# Mutating a minibinder against a ribosomal-protein-alanine acetyltransferase

Our target was the ribosomal-protein-alanine acetyltransferase of Shimia thalassica.

Target sequence: MIPAGVLQFAPSTEASAIELAELRALAMKPGLTRLGRYDDTRVRSRFLETFSPEHTTQVLDNGLLAAFFVLREQDDHLLLDHLYVHPDWQGQNIGRRVINHVIDQSSTKGLPVRLMALKESPANQFYQSCGFHKTGETAFDILYERPLP

Starting binder sequence: MDFAESDDSPYDSPEYAEIRKARLPRLYEILKEYAKNPDSPKPSAAEAAYYKFIKIILLRAGFIDPELAALLAR

Modelled complex:
Amino acid sequence: MIPAGVLQFAPSTEASAIELAELRALAMKPGLTRLGRYDDTRVRSRFLETFSPEHTTQVLDNGLLAAFFVLREQDDHLLLDHLYVHPDWQGQNIGRRVINHVIDQSSTKGLPVRLMALKESPANQFYQSCGFHKTGETAFDILYERPLP
Amino acid sequence: MDFAESDDSPYDSPEYAEIRKARLPRLYEILKEYAKNPDSPKPSAAEAAYYKFIKIILLRAGFIDPELAALLAR
């Protein structure tokens, strides 16, 4: 019964900081708990201490925060630093909508896209389906790049 | 689909250390402006949570000087 909303991409502000930290905590909790690394304070403070409103885009469904992402331009690539979809909006292809936006930015700027995903997270299969290729790994993450065509 | 950014590994990297250092002065000013105004309206629950985390971050970084400490103590 809930009508499908029109998704709006909007810049973030300092006023949104704590709401974004809460969304990150919600999205990360299952994976971090599985790894024995979830901590209520750390999951929020680590985000807040690196938060950059000017690089952060919120995805709104009728004014409600459905997702957000952080996209940073580096010298030779775009870094997709964060991408979190609120659990209430999962299964509605919002992640794909964001990646298509990022791919458009990649084409416009002439830069490949890099990101990381937590090992054994469903995000790994998702990014591979979007054309990202594994380039390495850390203790907890898989590194990805989507090259220019 | 779950989209998860990596956790502690990226935040411990040298790239993120520079981002954190650049963020600290902004967090300091946010908390100082809040603390400096004794007639400020009571913050919402969300604002109070944000100021609490800012204080934690600044304290852990050693970024609370005597001026800010005095403002927070009132």

Every structure and binding effect here was computed, not measured, and would take experiments to confirm.

## The binder's helices and N-terminal loop

We began by changing the binder's R to P at position 20 and A to H at position 46. Predicted binding was much weaker, and the variant could not be placed reliably. R20, in the second helix, had rested against target E49, while A46, in the third, had only grazed target I18. Proline disrupts a helix's backbone hydrogen bonds, making it a plausible culprit, but neither mutation was tested alone.

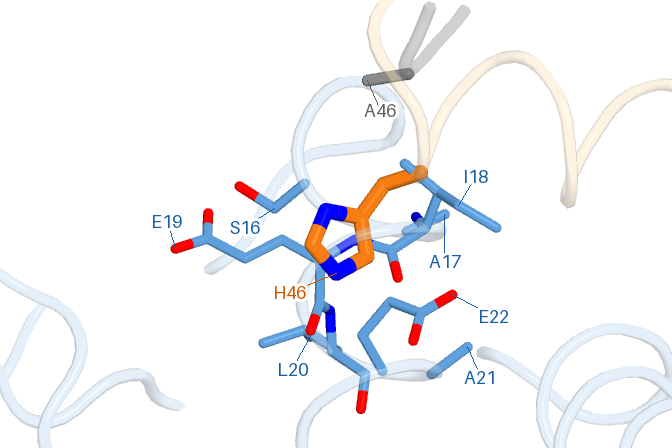
A to H at position 46, overlaid on the earlier pose near target A17, I18 and A21, with the old side chain gray, the new one orange and the target blue. Only one of the repeated predictions is pictured each time, with dashes for its possible hydrogen bonds; the text counts only contacts that most of the models share.

Step two changed E to R at position 5 and D to S at position 7, and the score hardly moved. Both acids in this N-terminal loop had formed salt bridges with target R24. Now R5 paired with target D81 instead, and S7 made only glancing contact. The new charge pair may have offset the losses. We kept the parent sequence, the best design so far.

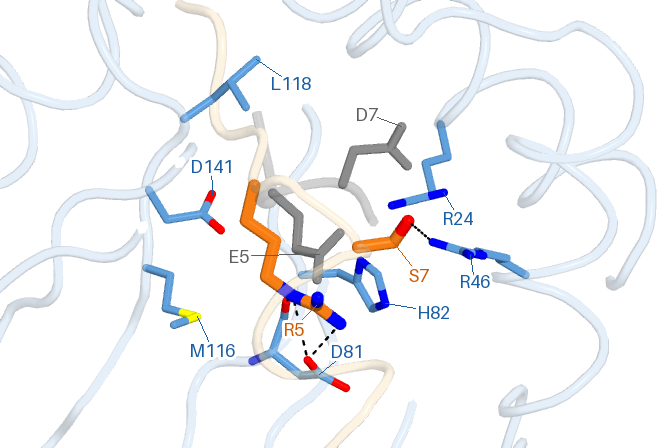
E to R at position 5 and D to S at position 7, with target R24, R46, D81 and M116.

Next came D to E at position 2 and I to L at position 57, a variant that was far inferior by the score. Binder residue 2 stayed peripheral, L57 met the same target S45, L48 and E49 as the isoleucine had, and binder E5 lost touch with target Y84. These modest differences did not explain so large a drop.

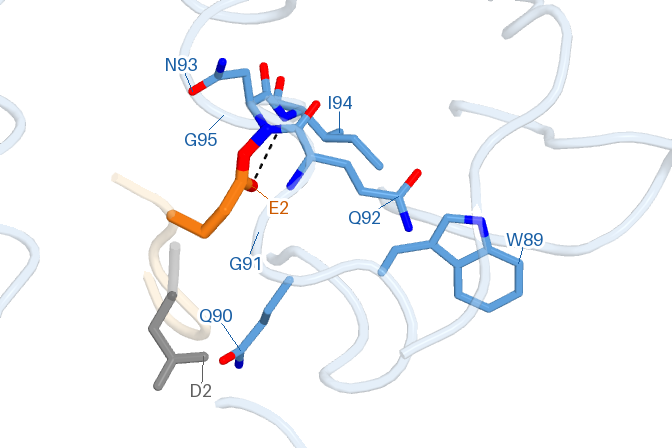
D to E at position 2, with the old binder overlaid on the new pose near target Q90, I94 and G95.

With R to Y at position 23, the design was expected to be a much weaker binder, and no trustworthy pose emerged. R23 had formed a salt bridge with target E14 and hydrogen bonds to the backbone of target L48 and F51. A rigid aromatic ring probably could not reach those backbone groups as the flexible arginine had.

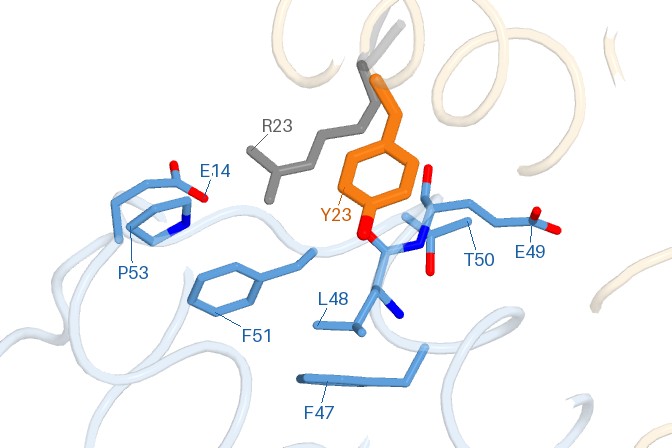
R to Y at position 23, overlaid on the earlier pose beside target E14, L48 and F51.

## The tip of the N-terminal loop

Step five, M to Q at position 1 with F to A at position 3, left predicted binding essentially unchanged. M1 had made a backbone hydrogen bond to target Q90, and F3 had leaned on target L83. Their replacements only brushed target P122, A123 and F126, suggesting that the tip contributed little at this stage.

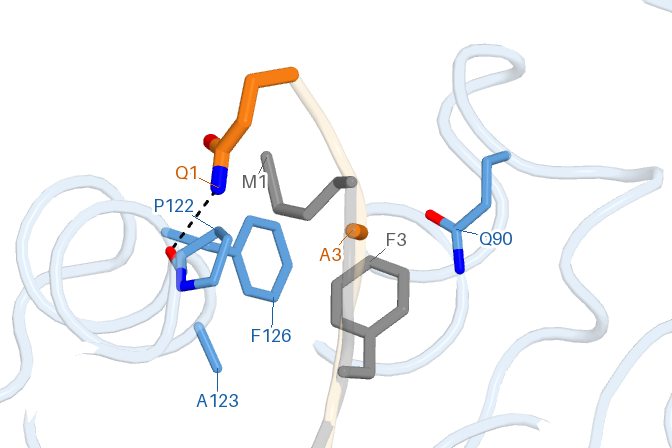
M to Q at position 1 and F to A at position 3, with the old binder overlaid on the new pose near target Q90, P122, A123 and F126.

We then tried F to S at position 3 with Y to Q at position 16, and again the score was about level. S3 found no lasting partner. Q16, in the second helix, preserved tyrosine's hydrogen bond to target D81 without its packing. The pose shifted and binder R20 gained a salt bridge with target E49, which may have compensated. The starting design remained the parent sequence.

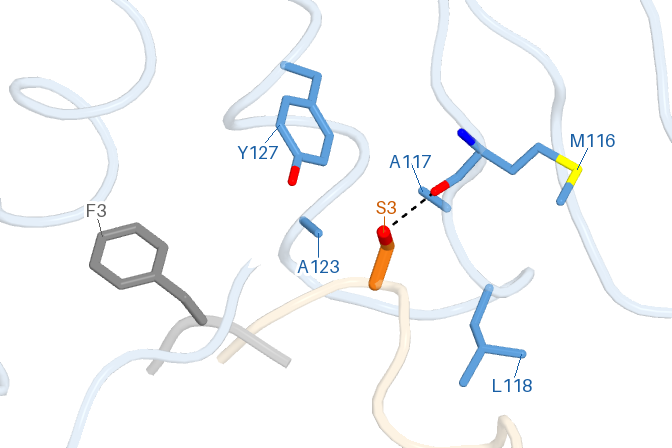
F to S at position 3, with the old binder overlaid on the new pose near target L118, A123 and Y127.

## Around target F51, Q74 and A123

Step seven changed A to G at position 4 and R to N at position 23. Predicted binding was stronger, and this became the parent sequence. G4, like the alanine, made only faint contact. N23 gave up the salt bridge to target E14, but hydrogen-bonded to the backbone of target E49 and F51 and lay against T50. Binder E15 also gained hydrogen bonds to target Q74 and H77. A short amide may have let the helix sit better, although glycine's flexibility could equally have helped.

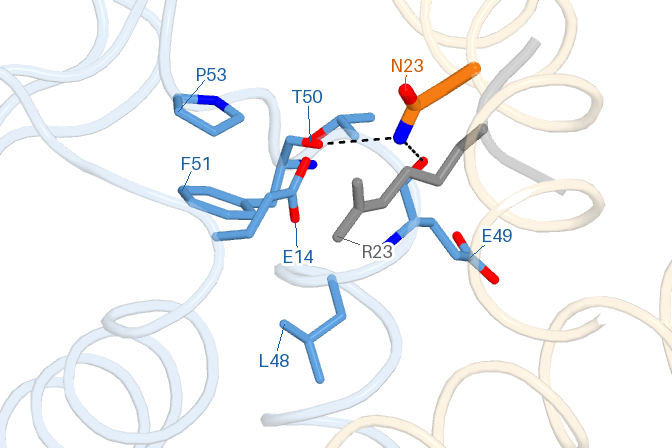
R to N at position 23, with target E14, E49, T50 and F51.

Changing I to L at position 19 and N to L at position 23 made predicted binding far weaker, with no dependable pose. I19 had nestled against target T50 and R72. Leucine's side chain cannot make the hydrogen bonds that N23 had made, so I would suspect position 23, though the mutations were not separated.

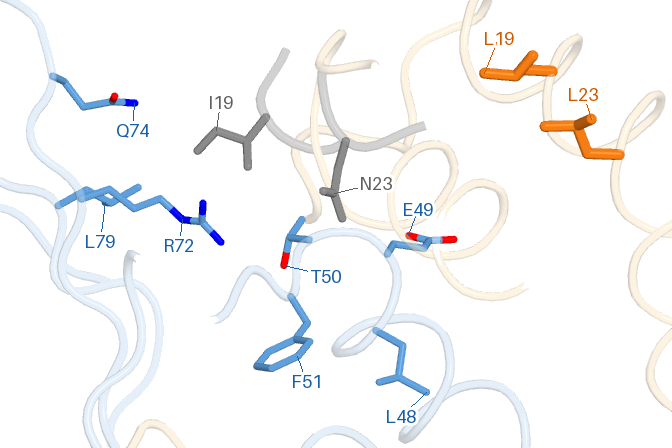
I to L at position 19 and N to L at position 23, overlaid on the earlier pose near target E49, T50, F51 and R72.

The variant with M to G at position 1 and E to R at position 15 was inferior by the score. G1 lost methionine's contact with target A123. R15 formed a salt bridge with target D81 but abandoned Q74 and H77. Either loss could have mattered, and the new salt bridge apparently did not make up the difference.

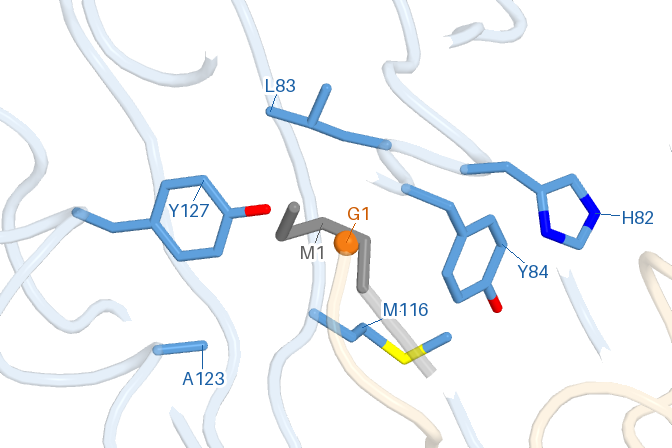
M to G at position 1, near target L83, Y84 and A123.

## From target R24 and D141 to T50

Step ten was E to P at position 5. The design was expected to be a stronger binder and became the new parent sequence. E5's salt bridge with target R24 gave way to a hydrogen bond from R24 to the proline's backbone, while the ring settled against target M116. Binder M1 gained a backbone hydrogen bond with target V85, and F3 gained contact with target A123. Proline restricts backbone motion, so it may have held the loop in a shape that fitted.

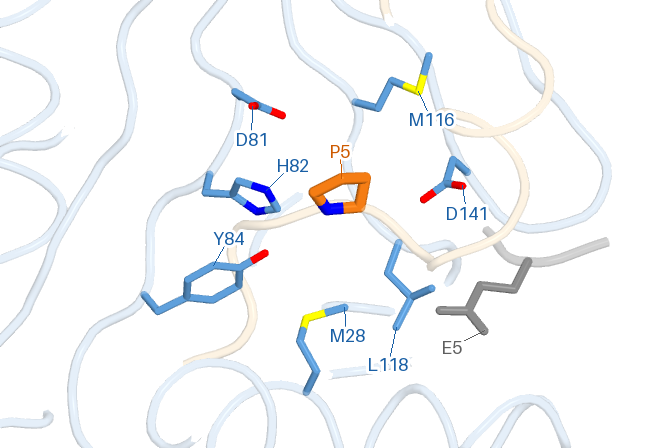
E to P at position 5, with the old binder overlaid on the new pose near target H82, Y84 and M116.

D to E at position 8 together with R to K at position 26 made no real difference to the score, so the parent sequence stood. E8, in the first helix, retained the salt bridge with target R37 and added one with R42. K26 still paired with target E14 and bonded to the backbone of F51. Preserving the charges seemed to be enough.

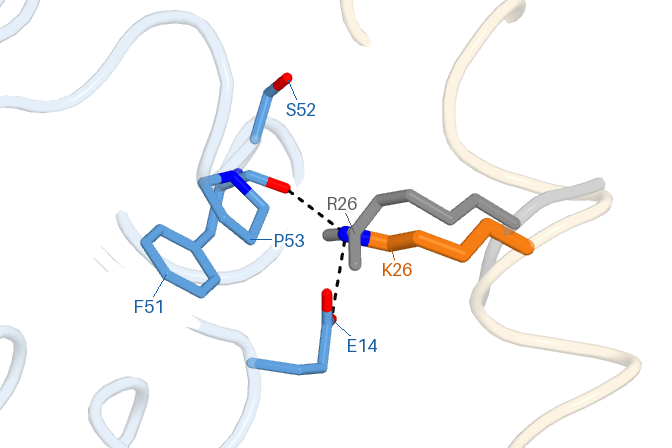
R to K at position 26, with target E14, F51 and S52.

After S to W at position 6, predicted binding was much weaker. Serine had hydrogen-bonded to target D141, whereas tryptophan merely skimmed target R46. The pose shifted, and binder M1 and D2 lost their bonds to target V85 and S121. The bulky ring probably could not fill serine's role without disturbing the loop.

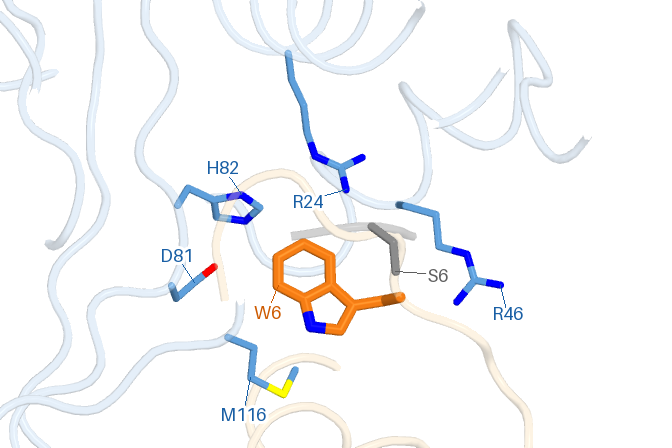
S to W at position 6, with the old binder overlaid on the new pose near target R24, R46 and M116.

I to Y at position 19 gave a design expected to be a weaker binder. Tyrosine kept the contacts with target T50 and R72, reached L79 and hydrogen-bonded to Q74. However, binder E15 lost its own hold on Q74, so the larger residue may have displaced a useful neighbor.

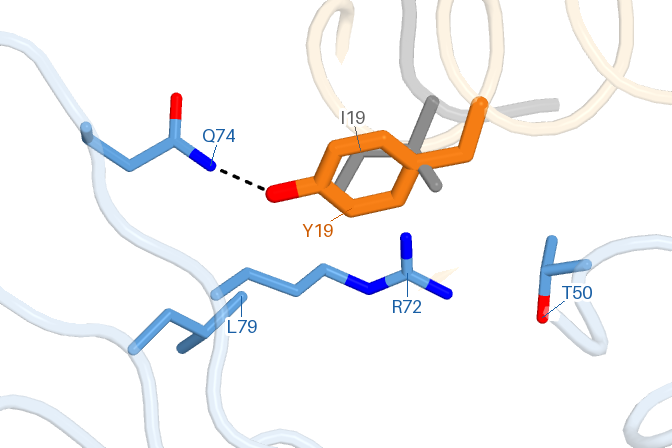
I to Y at position 19, with target T50, R72, Q74 and L79.

Step fourteen combined D to S at position 2 with S to W at position 6, and it was far inferior by the score. S2 lost aspartate's hydrogen bonds to target S121. This time W6 lay among target L32, L35, R37, L118 and F140, but serine's side-chain bond to D141 was gone, and binder D7, D8 and S9 all lost contacts. Even with hydrophobic partners, tryptophan appeared to unsettle the loop.

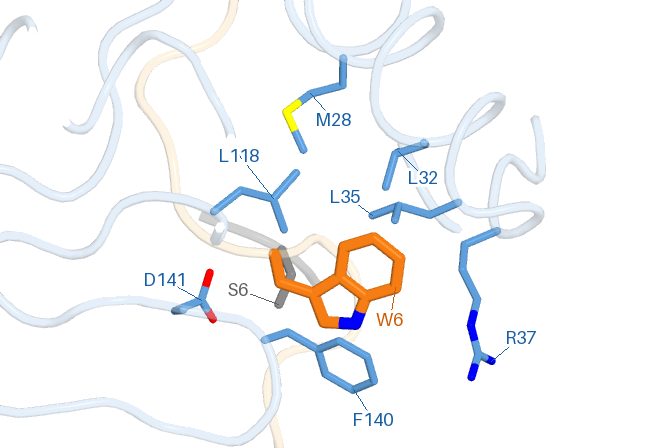
S to W at position 6, with target L32, L35, R37, L118, F140 and D141.

## The target's polar patches and helical surface

With D to E at position 7 and E to D at position 15, predicted binding became much weaker. E7 kept the salt bridges with target R24 and R42. The shorter D15 still reached target H77 but not Q74, and binder M1 and F3 lost contacts with target V85 and A123. Length seemed to matter even with charge preserved, though we could not tell at which position.

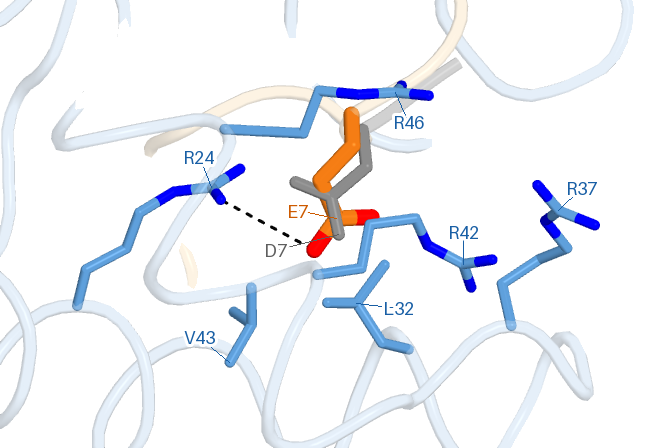
D to E at position 7, with target R24, R42, V43 and R46.

R to Q at position 20 with Y to L at position 50 was inferior by the score. Q20 hydrogen-bonded to target E49 but left T50. L50, in the third helix, stayed against target I18 and L48 while losing A17 and tyrosine's hydrogen bond to E14. That patch may suit a ring with a polar tip, but position 20 could share the blame.

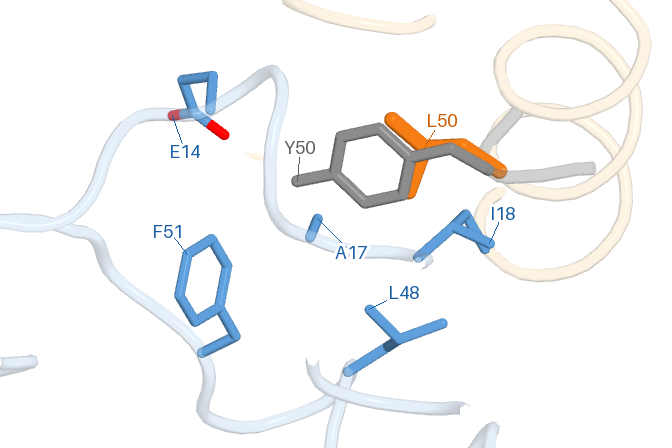
Y to L at position 50, with target E14, A17, I18 and L48.

D to S at position 2, on its own, left predicted binding about the same, and we kept the parent sequence. S2 rested against target A27 and M28 without bonding to S121. Those hydrogen bonds thus looked dispensable, which pointed to tryptophan as the problem in step fourteen.

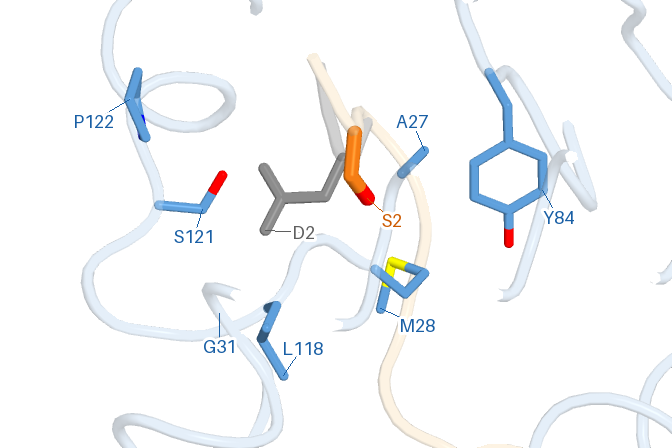
D to S at position 2, with target A27, M28 and S121.

## The interface as a whole

The best design carried A to G at position 4, E to P at position 5 and R to N at position 23. It was far superior to the start by the score, and its interface was predicted with confidence.

Final binder sequence: MDFGPSDDSPYDSPEYAEIRKANLPRLYEILKEYAKNPDSPKPSAAEAAYYKFIKIILLRAGFIDPELAALLAR

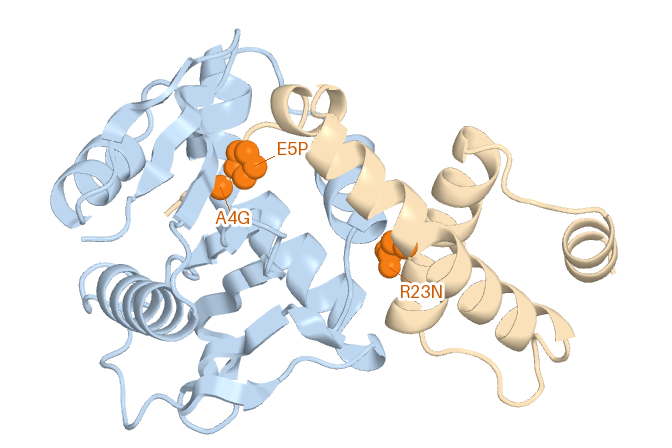
The final complex, with the target pale blue, the binder pale orange and the side chains that differ from the start as orange spheres.

So what did this target want? In the loop, the predictions favored proline at binder position 5 against target M116, a small hydrogen-bonding residue at 6 for target D141, and acids at 7 and 8 facing target R24, R42 and R37. Glycine at 4 bonded backbone to backbone with target L118. F3 ended up among target L83, V85, F126 and Y127, though it had been replaceable early on and was not retested.

Along the second helix, they favored glutamate at 15 for target Q74 and H77, isoleucine at 19 against T50 and R72, asparagine at 23 for the backbone of E49 and F51, and a positive charge at 26 for E14. In the third helix, binder Y50, F53 and I57 covered the patch around target I18 and L48, with Y50 also bonding to E14.

The predictions argued against tryptophan at 6 and tyrosine at 19 or 23. Less certainly, since they came with other mutations, they disfavored proline at 20, leucine at 23 or 50, and altering the acids' lengths at 7 and 15. A larger side chain that added contacts was not favored when it cost its neighbors theirs.